The target is a glycosyltransferase family 2 protein from Campylobacter, possibly just one domain of it. The site spans helices, strands and loops, mixing hydrophobic side chains with several lysines.

Target sequence: MAYCLMLNLDCDASVKKYDVSIIVPVYNVENFIEKCATSLMKQDYESIEFIFVNDCTPDKSMEVLQQTLNKYPNRKDDVKIIKNQQNSGSSITRQNGLNIANGEYITFFGLR

The binder is an antibody Fv, starting from: VH: QVQLQQSGADLVRPGASVKLSCTASGFSITLYDLHWVKQRPEQGLEWIGRISAGSRETKYAPKFQDKATLTADTSSNTAYLQLSSLTSEDTAVYYCGRMWYDDSWGQGTTLTVSS VL: DIVMTQSQKLMSTSVGDRVSITCKASQIVRNNLAWYQQKPGQSPKPLIYLASIRQTGVPDRFTGSGSGTDFTLTINNVQSDDLADYFCLQDSRSSTTFGAGTKLELK

In silico complex, binder last:
């Protein structure tokens, strides 16, 4: 539940706010990311933002991710994808996702 | 790596139709939306629409709903913009592009509609 | 449709300066805001997406900020190569629209 209703904040319907942002670092996970993304896209809870952060993966992780996401057009507006300037490791990758998150609560999802 | 190669300049008569092409390399057009943008001489950029070739969905700006048709040939990894009932207002450079992360634009196609 | 207003059509600057180019949306947009650079006879070059994320290879002196309706592209330590037209783009669920552009030139 977004806390803004309890504090009398104006939650404008034209600005999409989320209860939860799930930040998913992506690096060398082409064999795992289909199952992970499928699990995330099947969540029944509506107020979830999904942020995938490509840490300059050298493998097919992003192609597999995109193939999976395309099967769930109903969640298309809830997904954000960003790419690091260079391979930067998990700490910087999670921070880059956090910097753009719009969820009241933040969680990080490991793929391995 | 991600590249978009557009068809060459075209000169057409008013009332005709034209089909402009955009061939992608470094990615599959079935995975990512391709966008089309118009720029008239000395003017700004206008979004025409986008195509999701994998799902076969299209979306158009209202101004272009009856002017433009977006299609794709996945076997050649090529997207197309068809413009109908051409007038001098259609004289412009037309760009195709992939937007957001890993954003990339083609070199543009100059279309001249000459009476 | 959402109108994107770049109130400064032309800005004059000097090499080494800091310049801020603004873009205002007629309605609240989320951080689905991008910035493009265009030089004469060239395709637009992507700079910023999601309001603040630099595209790969874009120098650190380019920064994007803002949310809601008010967005800014800041260029620190302007170089002669930065002299160009700059456009914002929004993509909301109802429309996709460009600002009219801001030309950056030498003083």
């Amino acid at each position: 539940m977004a806390y803004c209703l309890m504090l009398n904040l104006d939650c404008d319907a034209s600005v999409k706010k989320y209860d939860v942002s799930i930040i998913v670092p992506v690096y060398n996970v082409e064999n795992f990311i289909e199952k992970c993304a499928t699990s995330l896209m099947k969540q029944d809870y509506e107020s979830i933002e999904f942020i995938f952060v490509n840490d300059c993966t050298p493998d097919k992780s992003m192609e597999v991710l995109q193939q999976t996401l395309n099967k769930y057009p109903n969640r298309k507006d809830d997904v954000k994808i960003i790419k690091n300037q260079q391979n930067s490791g998990s700490s910087i990758t999670r921070q880059n996702g956090l910097n753009i998150a719009n969820g009241e609560y933040i969680t990080f999802f490991g793929l391995r | 790596q991600v590249q978009l190669q557009q068809s060459g300049a075209d000169l057409v008569r008013p009332g005709a139709s034209v089909k402009l092409s955009c061939t992608a390399s470094g990615f599959s057009i079935t995975l990512y939306d391709l966008h089309w943008v118009k720029q008239r001489p000395e003017q700004g950029l206008e979004w025409i629409g986008r195509i999701s070739a994998g799902s076969r969905e299209t979306k158009y700006a209202p101004k272009f709903q009856d002017k433009a048709t977006l299609t794709a040939d996945t076997s050649s990894n090529t997207a197309y913009l068809q413009l109908s009932s051409l007038t001098s207002e259609d004289t412009a450079v037309y760009y195709c592009g992939r937007m957001w992360y890993d954003d990339s634009w083609g070199q543009g196609t100059t279309l001249t509609v000459s009476s | 449709d959402i109108v994107m207003t770049q109130s400064q059509k032309l800005m004059s600057t000097s090499v080494g300066d800091r310049v801020s180019i603004t873009c205002k949306a007629s309605q609240i947009v989320r951080n689905n805001l991008a910035w493009y650079q265009q030089k004469p006879g060239q395709s637009p070059k992507p700079l910023i997406y999601l309001a603040s994320i630099r595209q790969t290879g874009v120098p650190d002196r380019f920064t994007g900020s803002g949310s809601g309706t008010d967005f800014t592209l800041t260029i620190n330590n302007v170089q002669s190569d930065d002299l160009a037209d700059y456009f914002c783009l929004q993509d909301s669920r109802s429309s996709t629209t460009f600002g009219a552009g801001t030309k950056l030139e030498l003083k």

Binder residues are marked HC (heavy chain) or LC (light chain), and unmarked residues are the target's. Numbering runs sequentially along each chain. Every structure and outcome here comes from computation, with nothing measured at the bench.

In the starting model, HC Leu31 and HC Tyr32 lie against the helix carrying Gln66 and Gln67, HC Asp33 pairs with Lys76, and HC Tyr101 meets Met62, Ile81 and Lys83. LC Tyr49 and the neighbouring CDR-L2 follow the target from Lys80 to Gln85.

## Variant 1: CDR-H2 and around CDR-L2

Do HC Ser52→Ala, LC Tyr49→Arg and LC Leu50→Trp tend to improve or spoil binding?

Prediction: They seem to do neither, so the starting design stays.

LC Arg49 loses the tyrosine's packing on Ile82 and hydrogen bond to the Lys83 backbone. LC Trp50 keeps Lys80 and adds Ile81, while HC 52 has no lasting contact either way. The binder shifts, losing hydrogen bonds to Gln85 but bringing HC Trp100 against Gln66, Lys76 and Ile81. Gains and losses may cancel.

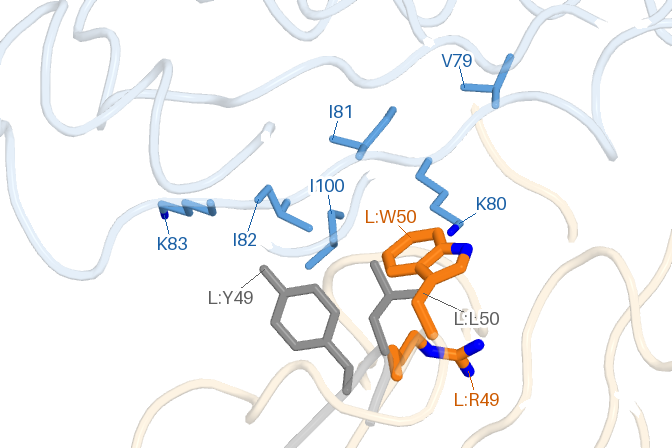
LC Leu50→Trp and LC Tyr49→Arg near Lys80 to Lys83, with old side chains gray, new ones orange and target residues blue. Here and below, any dashes link polar atoms that lie close in one sampled model; the description keeps to bonds found in a majority of the models.

## Variant 2: LC 50 and 55

What's the binding outcome of LC Leu50→Asp with LC Gln55→Thr?

Prediction: A large reduction, and both are dropped.

The leucine rested against Lys80, and the glutamine's backbone bonded to Gln85. An aspartate near a lysine sounds attractive, but this variant cannot be placed reliably on the target, so contacts cannot explain the loss.

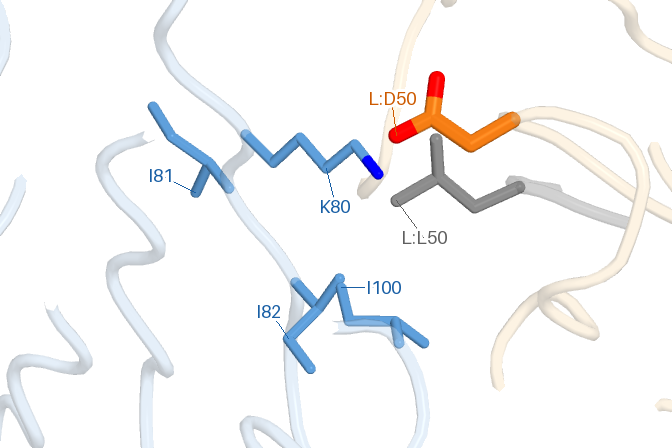
LC Leu50→Asp near Lys80, Ile82 and Ile100.

## Variant 3: LC 53

Is the LC Ile53→Trp variant a stronger binder?

Prediction: No, it binds about as well, and isoleucine stays.

Isoleucine touches Ile100. Tryptophan also reaches Ile82 and Asn96 and bonds to the Lys83 backbone, while LC Tyr49 switches its hydrogen bond from there to the Ile81 backbone. The bigger ring seems tolerated without adding much.

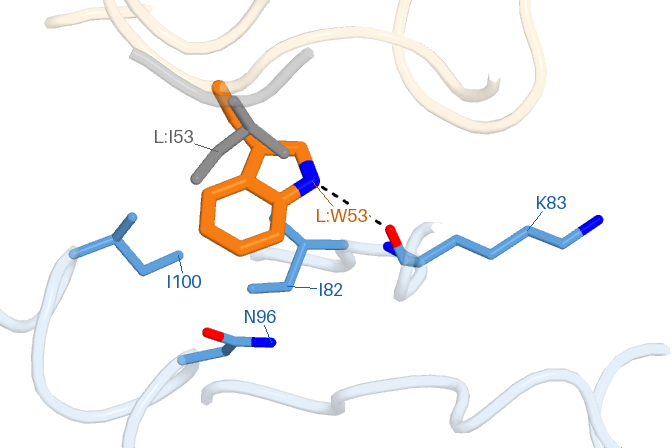
LC Ile53→Trp among Ile82, Lys83, Asn96 and Ile100.

## Variant 4: LC 49

How does LC Tyr49→Lys affect complex formation?

Prediction: Complex formation is disfavoured, so tyrosine stays.

This framework tyrosine covers Ile82 and bonds to the Lys83 backbone. Lysine finds no stable partner, and LC Arg54 loses its bond to Gln85. A flexible, charged chain probably replaces the ring poorly, a cost that variant 1's other substitutions may have masked.

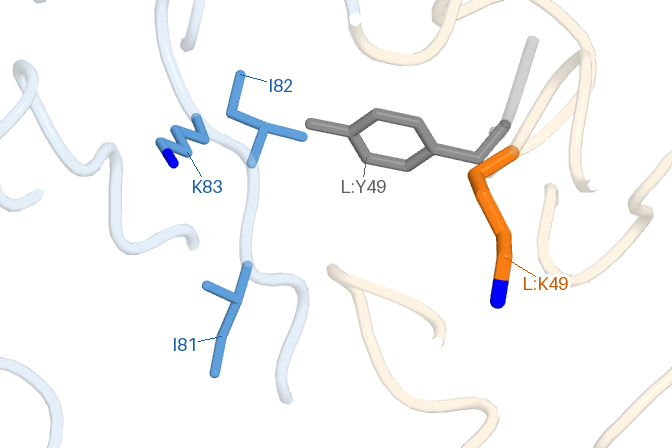
LC Tyr49→Lys beside Ile81, Ile82 and Lys83.

## Variant 5: LC 54

Suppose LC Arg54→Asp is introduced. Does binding drop?

Prediction: No, it stays level, and the substitution is not kept.

Both residues hydrogen-bond to Gln85 through their backbone, which likely explains why reversing the side chain's charge matters so little.

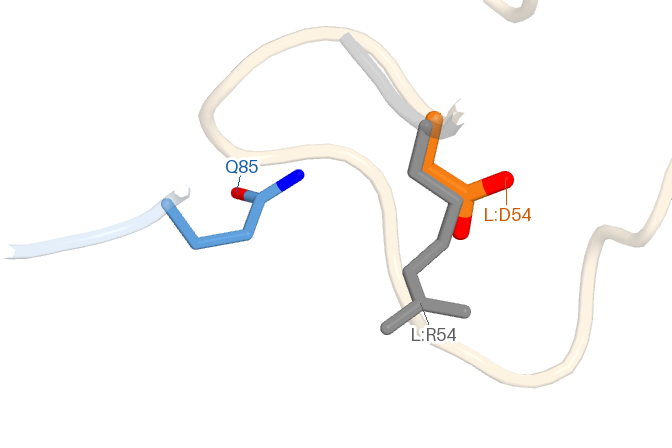
LC Arg54→Asp beside Gln85.

## Variant 6: CDR-H2, CDR-H3 and CDR-L3

Should we expect HC Gly54→Tyr, HC Asp102→Glu and LC Ser94→Thr to leave binding intact, or change it?

Prediction: Change it, for the better. This becomes the best design so far.

HC Tyr54 rests on Asn70, where glycine offered nothing. HC Glu102, one carbon longer than aspartate, turns a glancing contact with Lys83 into a salt bridge. LC 94 stays unengaged. Either new contact could contribute, and this variant cannot separate them.

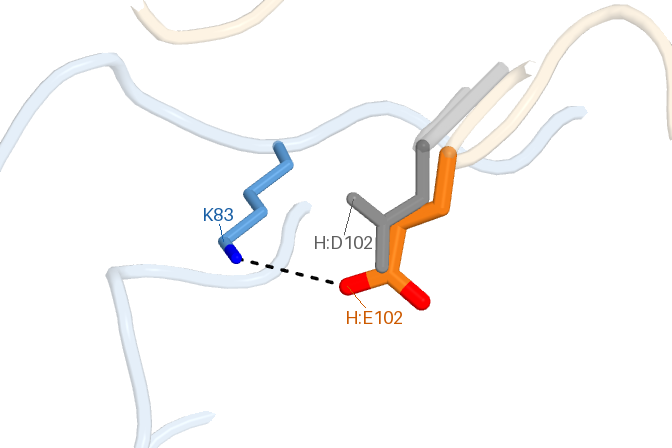
HC Asp102→Glu beside Lys83.

## Variant 7: HC 52

Does HC Ser52→Asn tend to improve or spoil binding?

Prediction: It tends to improve it, and is carried forward.

Serine grazes Lys76, and asparagine brushes both Lys76 and Asn70. Meanwhile HC Leu31 loses its backbone bond to Asn70, and LC Arg93 leaves Asp77. These contacts do not account for the gain.

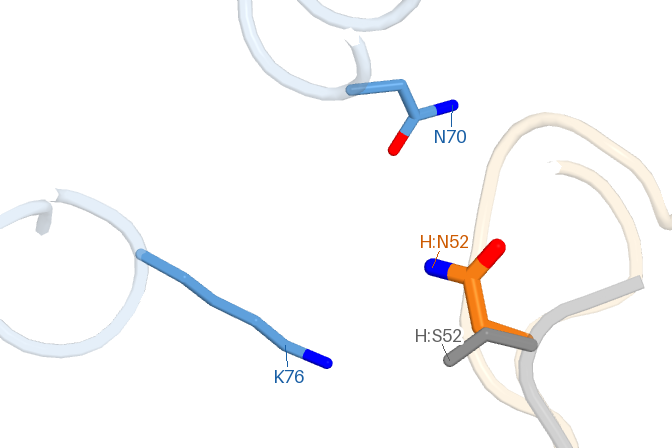
HC Ser52→Asn near Asn70 and Lys76.

## Variant 8: HC 101 and LC 28

What happens to binding with HC Tyr101→Ile and LC Ile28→Glu?

Prediction: A reduction, so neither is kept.

HC Ile101 still touches Ile81, Ile82 and Lys83, but lacks the tyrosine's contact with Met62 and hydrogen bond to Asn54. LC 28 only skims the loop around Val15, before and after. Losing the tyrosine's reach and hydroxyl is the likelier cause, though neither substitution is tested alone.

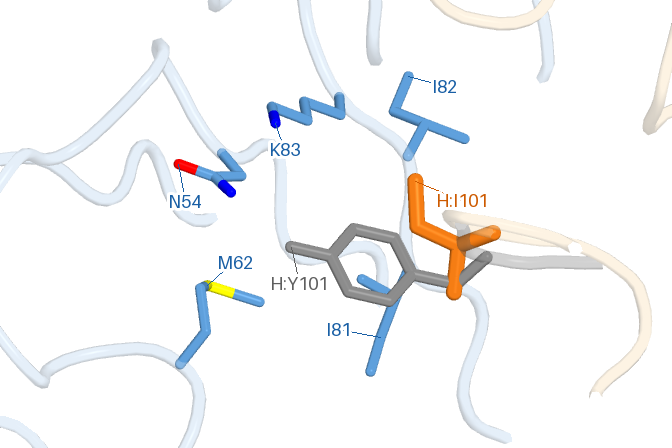
HC Tyr101→Ile among Asn54, Met62 and Ile81 to Lys83.

## Variant 9: LC 30 and 49

Do LC Arg30→Gly and LC Tyr49→Phe make a stronger binder?

Prediction: No, a weaker one, and both are discarded.

Phenylalanine preserves the packing on Ile82 but has no hydroxyl for the Lys83 backbone. Glycine gives up the arginine's faint contacts with Ala13, Lys16 and Asn102. Either loss could matter, and new heavy-chain bonds to Asn70 apparently fail to compensate.

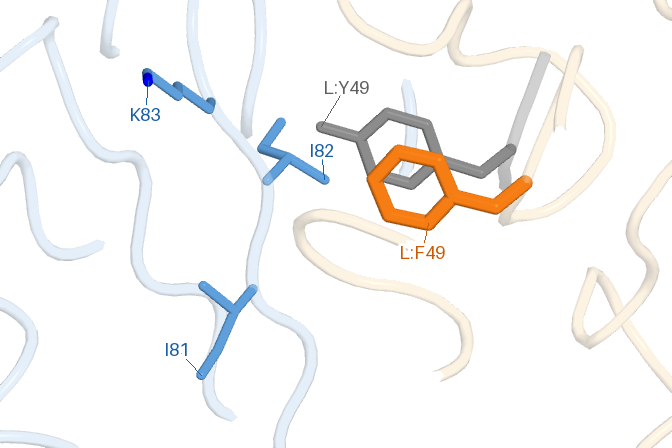
LC Tyr49→Phe beside Ile82 and Lys83.

## Variant 10: HC 31 and LC 49

What do HC Leu31→Lys and LC Tyr49→Arg do to complex formation?

Prediction: It is strongly disfavoured, and the pair is dropped.

HC Lys31 gains a salt bridge to Glu63 but lets go of Gln66. LC Arg49 trades the tyrosine's Ile82 and Lys83 contacts for a bond to the Ile81 backbone. The binder moves, taking HC Tyr54 off Asn70 and HC Tyr101 off Ile82. The lost packing plausibly outweighs the new polar contacts.

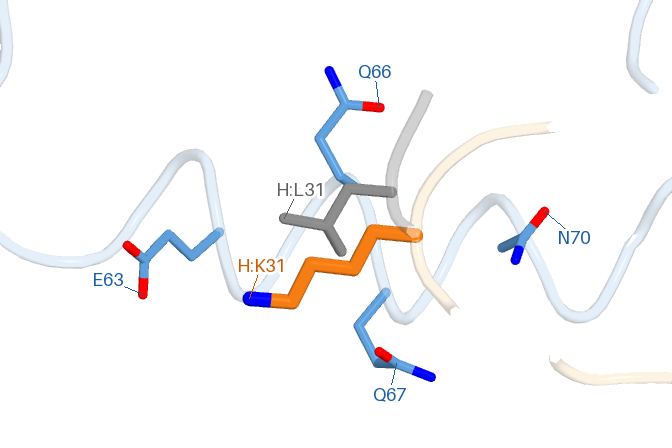
HC Leu31→Lys near Glu63, Gln66 and Gln67.

## Variant 11: HC 54 and 102

Assume HC Tyr54→Gly and HC Glu102→Asp are introduced. Does binding fall?

Prediction: Yes, it falls, so the best design so far stands.

These reversions remove the ring on Asn70 and the salt bridge to Lys83, although other heavy-chain residues pick up Asn70. That suggests at least one of the two lost contacts matters.

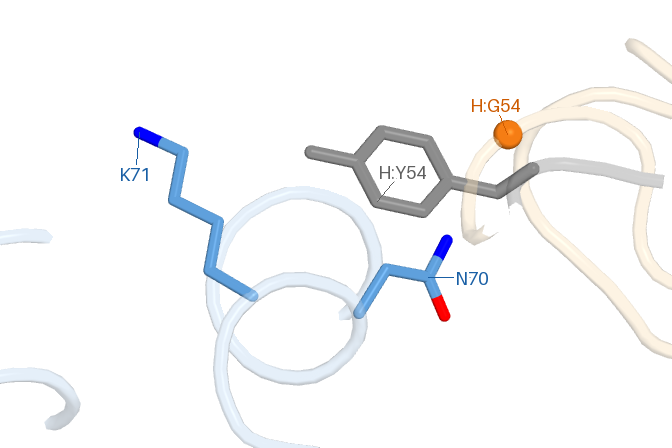
HC Tyr54→Gly near Asn70 and Lys71.

## Variant 12: HC 32 and LC 93

Will HC Tyr32→Gly with LC Arg93→Ile leave binding intact, or change it?

Prediction: Change it, for the worse. Neither is retained.

HC Gly32 bonds to Asn70 through its backbone, but the ring's packing on Gln66 disappears, as does HC Leu31's bond to that residue. LC 93 moves from Ala13 to Asn74, Lys76 and Asp77. A looser hold on Gln66 may be responsible, though the isoleucine could also contribute.

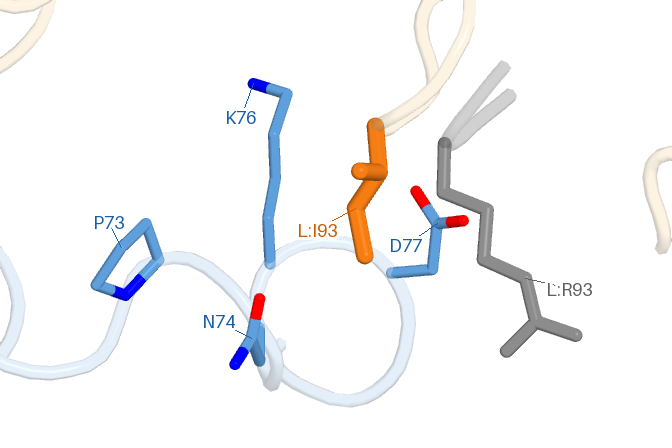
LC Arg93→Ile near Asn74, Lys76 and Asp77, with the old binder overlaid on the new pose.

## Variant 13: LC 52 and 93

Are LC Ser52→Ile and LC Arg93→Tyr likely to improve or spoil binding?

Prediction: They improve it, and both join the best design so far.

Serine hardly reaches Ile100, whereas isoleucine nestles against it and Asn99. LC Tyr93 exchanges the arginine's Ala13 contact for Val15 and Asp77. LC Leu50 also gains Ile100, and LC Arg30 bonds to the Lys16 backbone. Better coverage of hydrophobic surface is a reasonable explanation for the pair's effect.

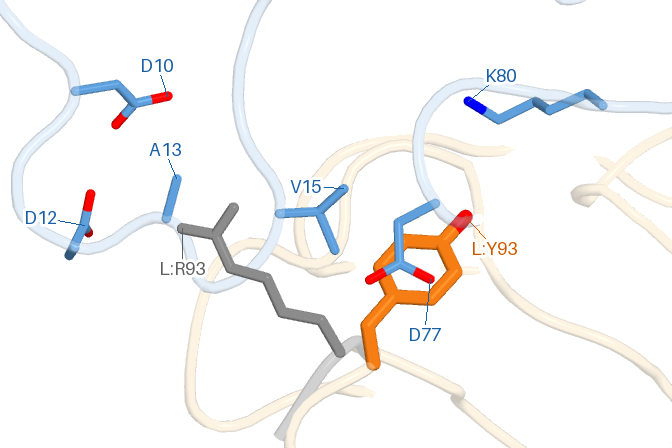
LC Arg93→Tyr near Ala13, Val15 and Asp77.

## Variant 14: HC 33

What's the outcome for binding of HC Asp33→Tyr?

Prediction: A large reduction, so aspartate stays.

Tyrosine lies against Lys76 but cannot replace the salt bridge. LC Asp91 pairs with the lysine instead, while light-chain contacts with Ile100 and Gln85 are lost. With the positive HC Arg50 also near Lys76, a negative charge at this exact spot is probably especially valuable.

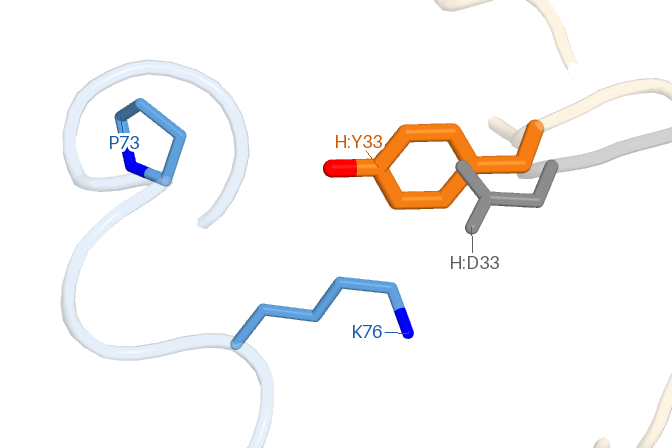
HC Asp33→Tyr beside Pro73 and Lys76.

## Variant 15: HC 54

Does HC Tyr54→Gly alone give a stronger binder?

Prediction: No, a weaker one, and tyrosine remains.

The packing on Asn70 vanishes, along with LC Arg30's bond to Lys16, although HC Leu31 regains its bond to Asn70. Because HC Glu102 stays this time, the tyrosine appears to help in its own right.

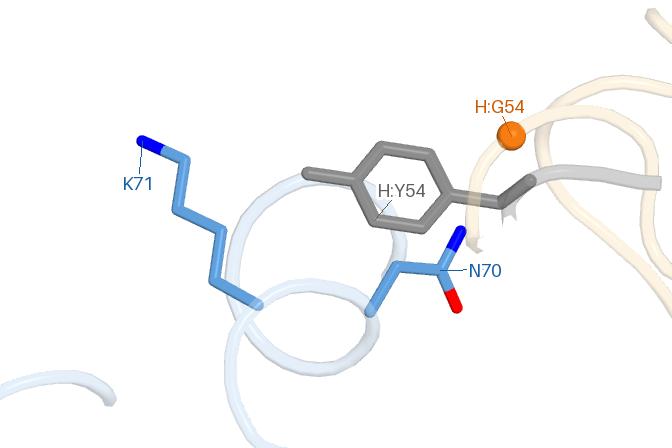
HC Tyr54→Gly beside Asn70 and Lys71.

## Variant 16: LC 32, 49 and 52

How does complex formation respond to LC Asn32→Arg, LC Tyr49→Leu and LC Ile52→Trp?

Prediction: It is strongly disfavoured, and none is kept.

LC 32 leaves Val15 and puts a positive charge near Lys76. LC Leu49 loses the Ile82 and Lys83 contacts, and LC Trp52 retains Ile100 but not Asn99. The binder resettles, breaking LC Asn31's bonds to Ile100 and Asn102. Repulsion and lost packing may both contribute.

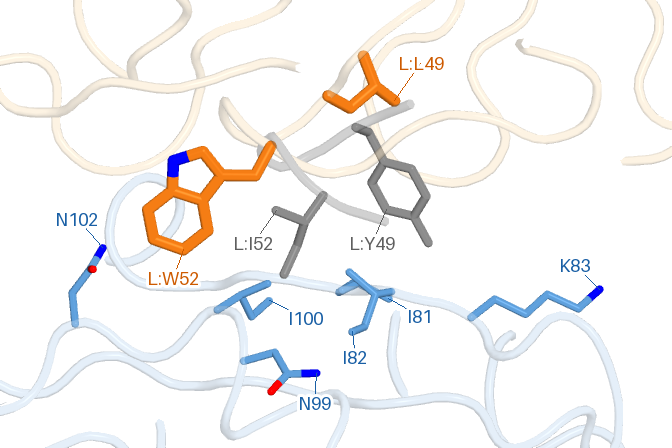
LC Ile52→Trp and LC Tyr49→Leu near Ile82, Lys83, Asn99 and Ile100.

## What this target wants

The best design overall is variant 13, predicted to bind far better than the start. It carries HC Ser52→Asn, HC Gly54→Tyr, HC Asp102→Glu, LC Ser52→Ile, LC Arg93→Tyr and LC Ser94→Thr, and its interface is modelled with confidence.

Final sequence: VH: QVQLQQSGADLVRPGASVKLSCTASGFSITLYDLHWVKQRPEQGLEWIGRINAYSRETKYAPKFQDKATLTADTSSNTAYLQLSSLTSEDTAVYYCGRMWYEDSWGQGTTLTVSS VL: DIVMTQSQKLMSTSVGDRVSITCKASQIVRNNLAWYQQKPGQSPKPLIYLAIIRQTGVPDRFTGSGSGTDFTLTINNVQSDDLADYFCLQDSYTSTTFGAGTKLELK

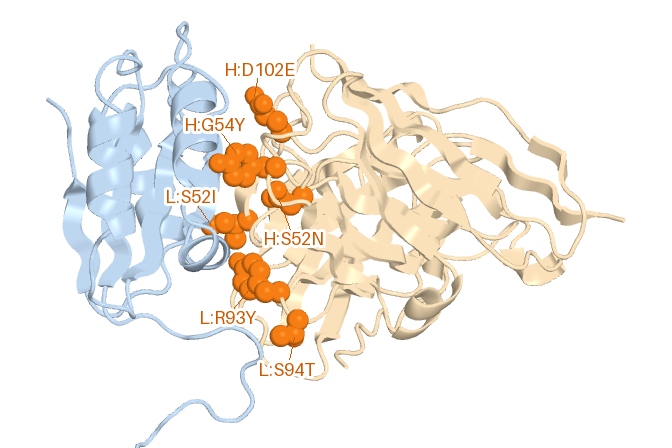
The final complex, with the target pale blue, the binder pale orange and side chains that differ from the start as orange spheres.

The predictions most clearly favour an acid at HC 33 facing Lys76, tyrosine at LC 49 against Ile82 and the Lys83 backbone, tyrosine at HC 54 on Asn70, and asparagine at HC 52. Each is supported by a single substitution.

On evidence from combined substitutions, they also favour tyrosines at HC 32, HC 101 and LC 93, glutamate at HC 102 to reach Lys83, and isoleucine at LC 52 against Ile100. LC 53 tolerates a larger hydrophobic side chain, and LC 54 a reversed charge.

They argue against removing the acid beside Lys76, probably against adding positive charge there, and against trading well-packed side chains for charged ones, even when a new salt bridge is on offer.